Side-chain swaps in a minibinder against a DinB family protein

Target, a DinB family protein from Chloroflexota: MTTQIQAPASDEYASFYSDYVQRAISRIDVIAALPLQIDEIISALGHLTDEQARFKFGPAEWSIKEVIGHLTDVERVFSYRLLRISRNDQIPLPGFEQDDYVREAGFDNSSLSDLINEFELLRRANILAIKNMSNESVSRLGTASGATVSARALIHMMVGHVEHHMACLHEKYLPNVKQF

Starting minibinder, 94 residues: MSERERRRYAAFGLLAFLKYSPDEELRQKYLKKAREYLPSDDYDDLYSIFDDIEESENDNERNELIDAAYLYLRENDDDDESVLRALRRSRRRQ

Modelled complex:
Amino acid sequence: MTTQIQAPASDEYASFYSDYVQRAISRIDVIAALPLQIDEIISALGHLTDEQARFKFGPAEWSIKEVIGHLTDVERVFSYRLLRISRNDQIPLPGFEQDDYVREAGFDNSSLSDLINEFELLRRANILAIKNMSNESVSRLGTASGATVSARALIHMMVGHVEHHMACLHEKYLPNVKQF
Amino acid sequence: MSERERRRYAAFGLLAFLKYSPDEELRQKYLKKAREYLPSDDYDDLYSIFDDIEESENDNERNELIDAAYLYLRENDDDDESVLRALRRSRRRQ
């Protein structure tokens, strides 16, 4: 059972993901950050109406609902990669087109409560999976979207990806819909 | 939702705005509001963390301290080691 996970070396993930990894390293502890992000999402979004959650800060930008739906899409993809790679499965894993996924999902038609609850349930399942990983399995390398990635890099990327979007929500969306 | 739970979510929200604010003036505003929302009498250790957030020298230090504040606000943290490390750092600076 793993209670602390070391930061990945820079050759354990594509340089494209460097910001996500650094965001995760800046948290007090990547394991502690996983459940904290559930609380952050609920505190940021949980009181918004469905109408508020369709807000877009620009015509080409995602709505708040599309952002939270995208968080769940990526949580699934990263956790699938984490599953395969931590099991020492060496089959190269595909990428995906996030804009196509968001367009086809119709997240604006879902209730905000369902979108938040879906992310929470998925993250809580991943917390248990990560908690029960061995030190050996967290260090394993695989291939995803044409690049080398370690299991621990994926865990950091799961945290950093959510952090990236939470930063955008707080900078560009929430000041226009949320009042403190 | 209980009043305690409401304060907790409000405090998380204010600390998140503090974390993601690019402007020191805005960060000070959100920290001031967090203090007003959580009276000091019952939150002495949290106020020590708030003081350290205010004095932090870089983004990494501030992010760790905000996480310690988040962990303190959870009430039922099964692993308190991260919070204890942050509190010991805070007290060494005092």

The site combined a target loop (R27, I28) with helical surfaces carrying nonpolar side chains (L36, M166, A167), acids (D39, E40, E163) and H170. The binder met it mainly through helices 1 and 4. All structures and binding outcomes here were computed, not measured. Each mutant was built on and compared with the best design so far, called the reference.

1. Where K to Y at position 19 and Y to E at position 70 were introduced, predicted affinity fell sharply. The mutant could not be placed reliably on the target. Binder K19 had formed a salt bridge with target E163, and binder Y70 had rested against target L36 and E40. Losing a positive charge and adding a negative one near these acids was plausibly unfavorable.

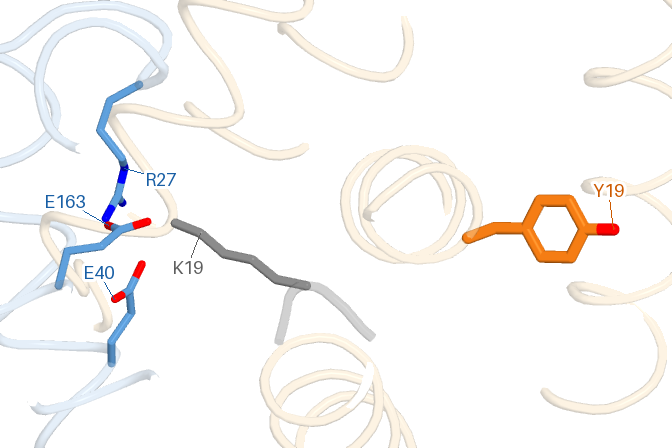
K to Y at position 19, overlaid on the reference pose near target R27, E40 and E163, with the old side chain gray, the new one orange and target residues blue. These views use one predicted model apiece and draw its polar contacts as dashes; the discussion ignores those that don't recur across predictions.

2. When A to E at position 10 and D to E at position 67 were made, the modelled complex was much weaker. No dependable pose emerged. Binder A10 had no steady contact, but D67 had paired with target R27 and hydrogen-bonded to the I28 backbone. A longer acid may have fitted there less well, although the swaps were not separated.

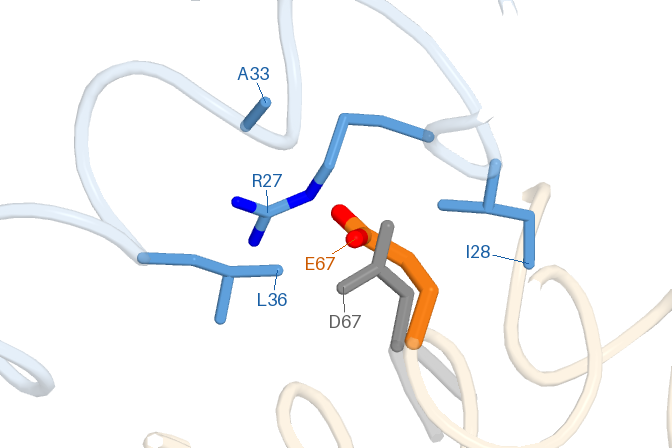
D to E at position 67, overlaid on the reference pose near target R27, I28 and L36.

3. The mutant with Y to N at position 47 and N to I at position 60 gained greatly in predicted affinity. Position 47, in helix 3, made no steady contact before or after. Binder I60 replaced a hydrogen bond to target S26 with close packing. The pose shifted, bringing binder F12 against target L36 and binder K19 against target R27 and E40, which may explain more than either local change. This mutant became the reference.

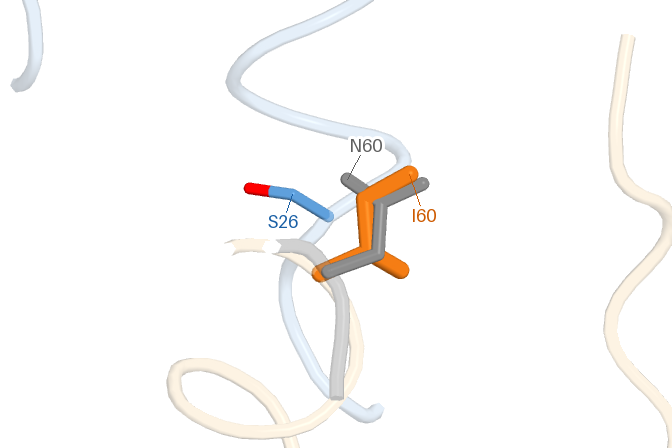
N to I at position 60, beside target S26.

4. The predicted effect of F to S at position 17 with E to R at position 64 was a large reduction in binding. Binder S17 only grazed target H170, where the phenyl ring had rested. Binder R64 gained hydrogen bonds to the target backbone at I25 and R27, but the pose moved and binder F12 left target L36 and E40. The lost packing may have outweighed the new bonds.

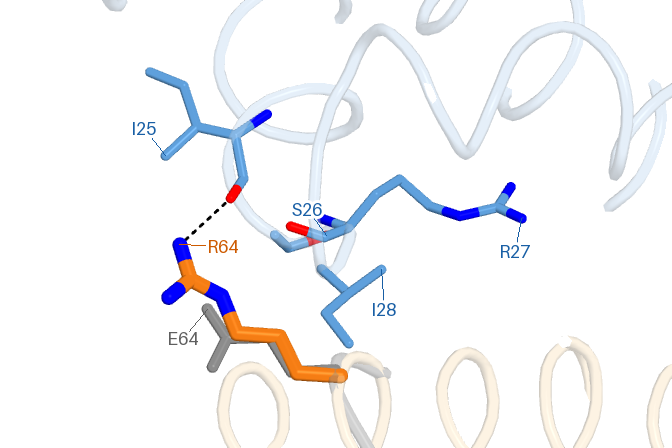
E to R at position 64, with target I25, S26, R27 and I28.

5. The next mutant combined A to Q at position 16, R to M at position 74 and R to Q at position 89, and its predicted binding was much poorer. Its placement was uncertain. Binder A16 had only brushed target E40 and H170, and R89 had no steady partner. Methionine could not keep binder R74's salt bridge with target D39, one possible cost.

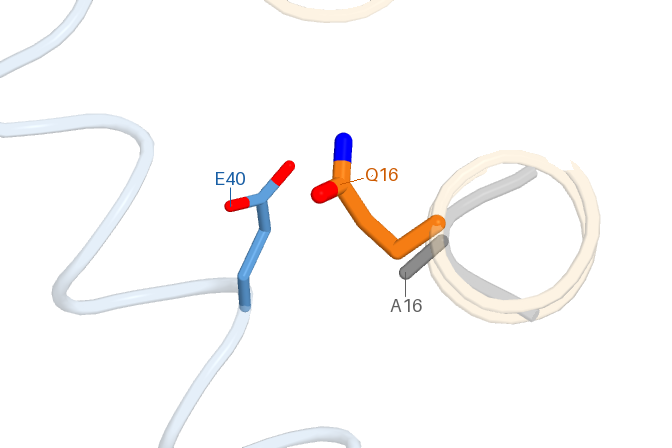
A to Q at position 16, overlaid on the reference pose near target E40.

6. Giving the binder Y to L at position 20 and E to R at position 64 led to a large predicted loss of binding. No reliable complex was obtained. Binder Y20 had lain against target M166, A167 and H170 while hydrogen-bonding to E40 and E163, bonds leucine cannot make. The cost of replacing binder E64, beside target I28, could not be separated from this.

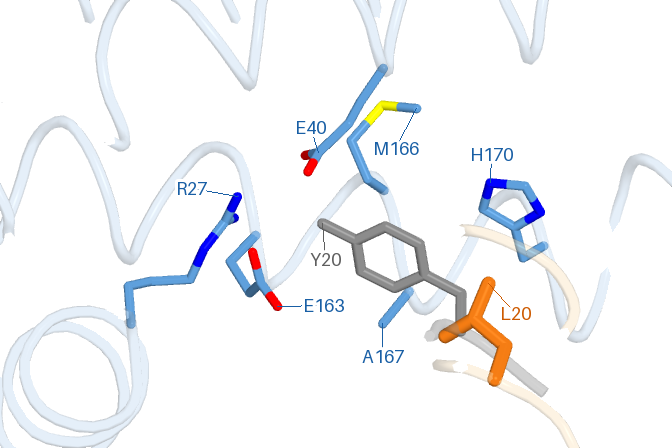
Y to L at position 20, with target E40, E163, M166, A167 and H170.

7. Where A to L at position 16 accompanied Y to L at position 20, computed affinity dropped steeply. The binding geometry was again unresolved. Both swaps put nonpolar side chains near target E40, suggesting that, in this reference, nothing compensated for removing the hydroxyl of binder Y20.

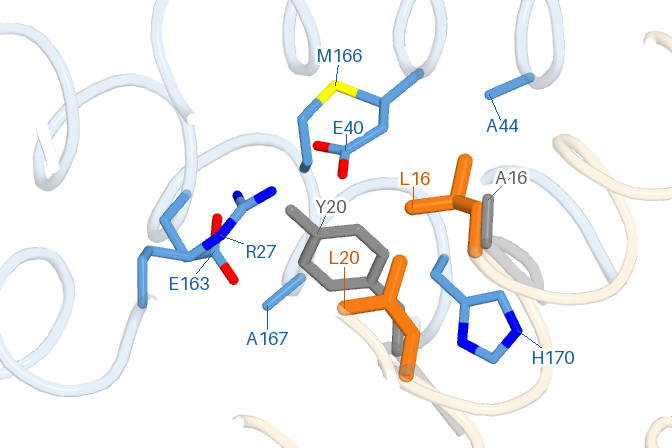
Y to L at position 20 and A to L at position 16, with target E40, E163, M166 and H170.

8. When Y to F at position 9, L to H at position 71 and R to K at position 74 were introduced, the predicted complex was far weaker. It lacked a trustworthy pose. Binder Y9 had been marginal at target I42 and S43, and K74 retained a charge suited to target D39. Polar histidine may have been a poor substitute for binder L71 against target I28 and L36.

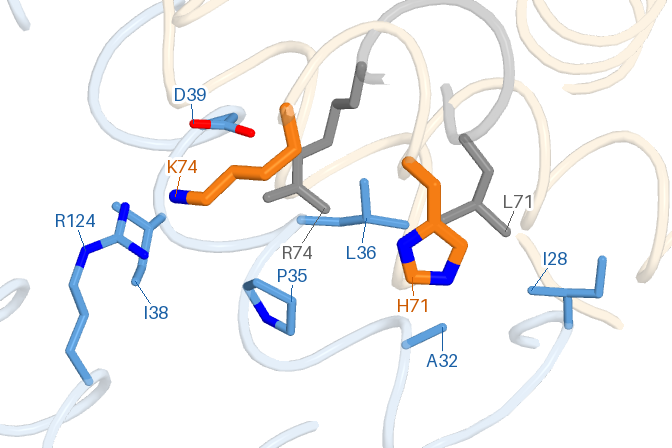
L to H at position 71 and R to K at position 74, overlaid on the reference pose near target I28, L36 and D39.

9. The mutant with F to S at position 17 and K to R at position 19 lost much of its predicted affinity. Binder R19 formed a salt bridge with target E40 instead of E163, and S17 scarcely reached target H170. As in mutant 4, which also carried S17, the pose shifted and binder F12 lost target L36 and E40. F17 may therefore have helped seat helix 1 in this reference.

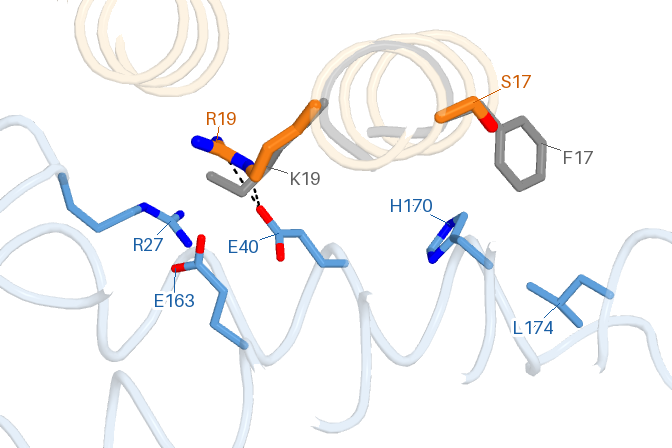
K to R at position 19 and F to S at position 17, with target R27, E40, E163 and H170.

10. The computed effect of Y to R at position 9 with Y to M at position 20 was a severe reduction in binding. No convincing arrangement was found. Methionine, like leucine, could not supply binder Y20's hydrogen bonds to target E40 and E163. Binder R9 also added charge near target I42 and S43, so the cause remained ambiguous.

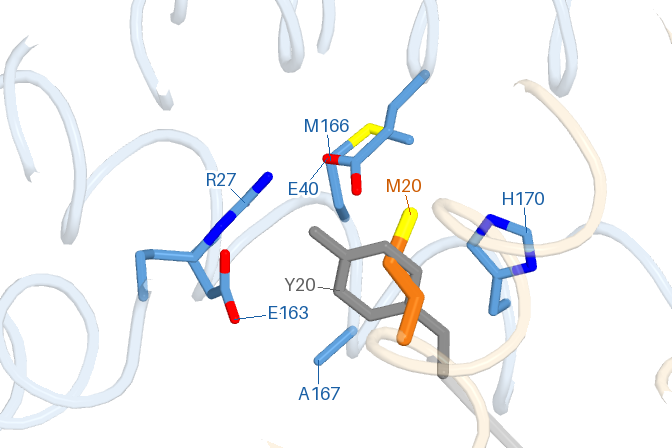
Y to M at position 20, overlaid on the reference pose near target E40, E163, M166 and H170.

11. Next came F to R at position 12, F to K at position 17 and R to T at position 91, which greatly weakened predicted binding. The mutant had no well-defined position on the target. Binder F12 had covered target L36, D39 and E40, and F17 had met target H170, whereas R91 had no steady contact. Flexible, charged side chains probably replaced the rings' packing poorly.

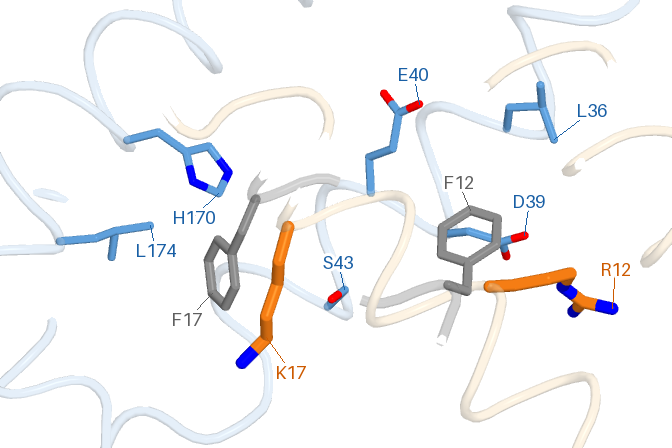
F to R at position 12 and F to K at position 17, with target L36, D39, E40 and H170.

12. With Y to Q at position 9 and R to V at position 74, the expected result was a large loss of binding. The docking was unreliable. Valine removed binder R74's salt bridge with target D39, while glutamine replaced a ring only lightly touching target I42 and S43. As in mutant 5, the missing charge may have mattered in this pose.

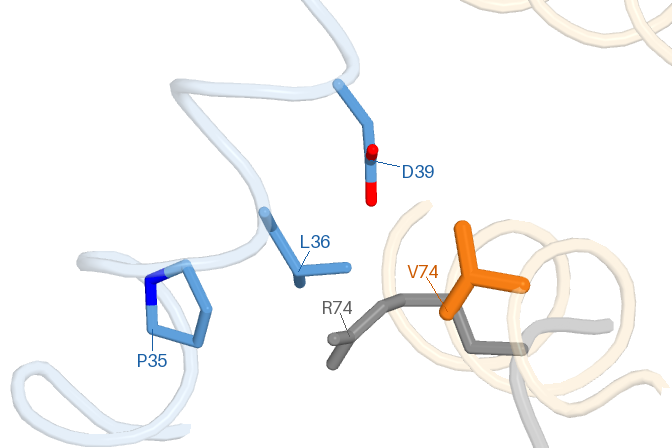
R to V at position 74, with target P35, L36 and D39.

13. Where Y to R at position 70 and L to K at position 87 were made, predicted affinity declined markedly. No credible pose remained. Binder Y70 had lain against target L36 and hydrogen-bonded to E40, and arginine may have suited the acid but not the leucine. Binder L87 had no steady target contact, although changing it could have disturbed the binder's fold.

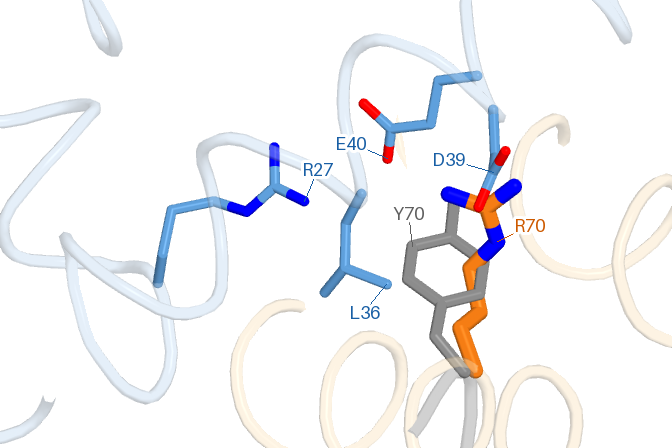
Y to R at position 70, overlaid on the reference pose near target L36, D39 and E40.

14. When E to R at position 64 and Y to M at position 70 were introduced, the modelled complex was tighter. Binder R64 hydrogen-bonded to the target backbone at I25 and R27, as arginine readily does with exposed carbonyls. Binder M70 still contacted target L36 and E40, without the hydrogen bond. The pose shifted, and binder K19 and Y20 lost their bonds to target E163. R64 had also appeared in mutants 4 and 6, so its value seemed to depend on the accompanying swap. This mutant became the reference.

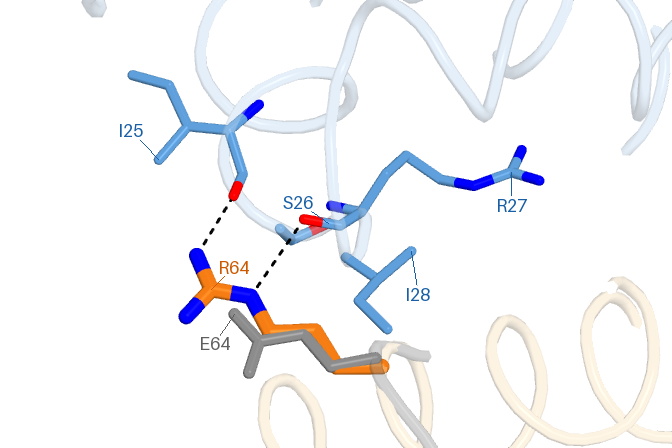
E to R at position 64, beside target I25, S26, R27 and I28.

15. The mutant with A to V at position 68 and R to I at position 74 kept about the same predicted affinity. Binder V68 made fuller contact with target I28. Binder I74 gave up target P35 and the D39 salt bridge, escaped the like charge of target R124, and settled against L36. Nonpolar contact may have offset the lost bridge. The reference was retained.

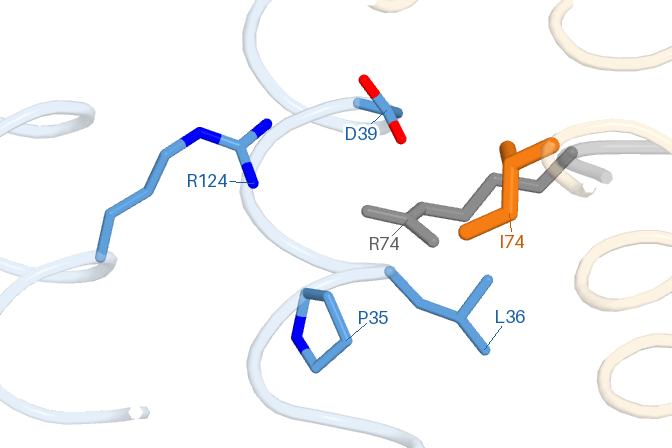
R to I at position 74, with target P35, L36, D39 and R124.

16. The predicted effect of D to E at position 67 with L to Q at position 71 was a reduction in binding. Binder E67 preserved the salt bridge with target R27 and the hydrogen bond to the I28 backbone. Binder Q71, however, hardly touched target A32 and L36, where leucine had fitted closely. That loss was a plausible cause, although binder I60 also left target S26 and position 67 was not cleared of a role.

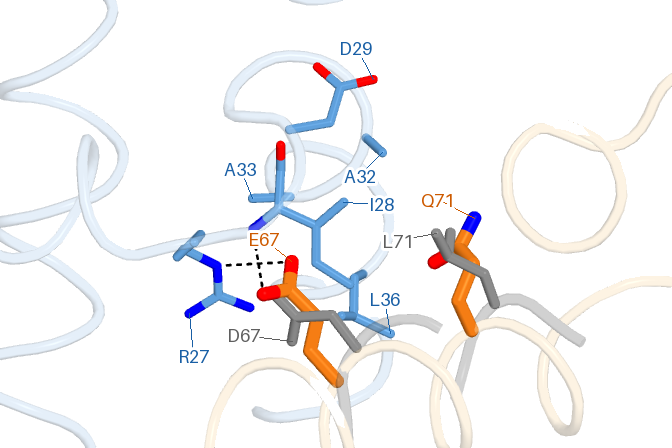
D to E at position 67 and L to Q at position 71, with target R27, I28, A32 and L36.

17. Combining A to L at position 16, K to R at position 19 and Y to L at position 20 improved predicted binding. Binder L16 rested against target E40, L20 kept target M166, A167 and H170, and R19 formed salt bridges with both target E40 and E163. The pose shifted, and binder Y30 gained a hydrogen bond to target H170. The same leucines had fared badly in mutant 7. Here arginine may have taken over tyrosine's polar role, although the reference had also changed. This mutant became the reference.

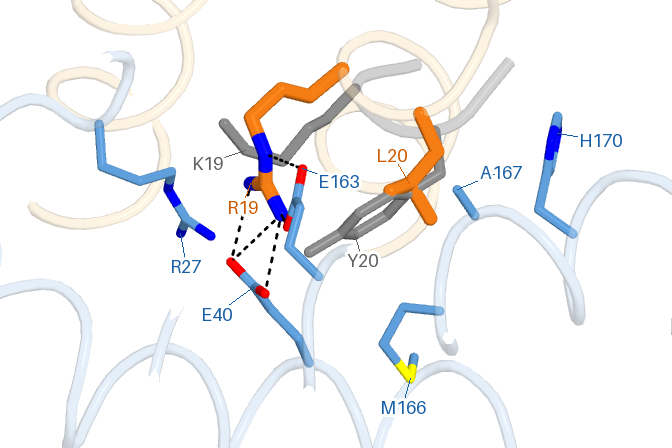
Y to L at position 20 and K to R at position 19, with target E40, E163, M166, A167 and H170.

18. With F to S at position 17 and E to K at position 24, predicted binding was essentially unchanged. Binder S17 lost target L174 and barely reached H170, while position 24 had no steady contact in either form. Binder S21 replaced Y30 as hydrogen-bond partner of target H170, and Y30 rested against it instead. These neighbors may have compensated for the missing ring. The reference was retained.

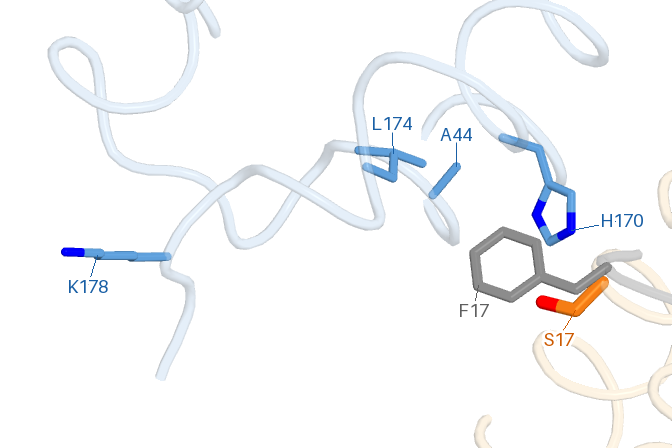
F to S at position 17, with target H170 and L174.

The best design overall was mutant 17, which carried the swaps of mutants 3, 14 and 17. It had a confidently modelled interface and far better predicted binding than the start.

Final sequence: MSERERRRYAAFGLLLFLRLSPDEELRQKYLKKAREYLPSDDYDDLNSIFDDIEESENDIERNRLIDAAMLYLRENDDDDESVLRALRRSRRRQ

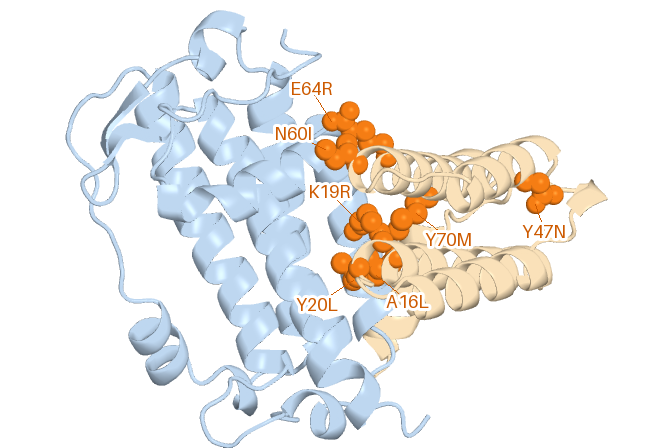
The final complex, with the target pale blue, the binder pale orange and side chains that differ from the start as orange spheres.

The predictions favored nonpolar cover for the target's helices: binder F12, M70 and L71 around target L36, and binder L20 against target M166, A167 and H170. They favored arginine at binder position 19 to engage target E40 and E163, alongside leucines at 16 and 20. At the target loop, the favored arrangement had binder R64 bonding to the backbone and binder D67 pairing with target R27. Binder N47 and I60 arrived together with a large predicted gain, although neither was a steady contact in the final model.

Mutants with charged residues at binder positions 12 or 70, polar residues at 71, or glutamate at 67 were disfavored, as were those that removed Y20 without R19 present. Binder F17 and R74 became replaceable only in later references, and without predicted gain. Because swaps always came in groups, these preferences applied to combinations rather than to any residue alone.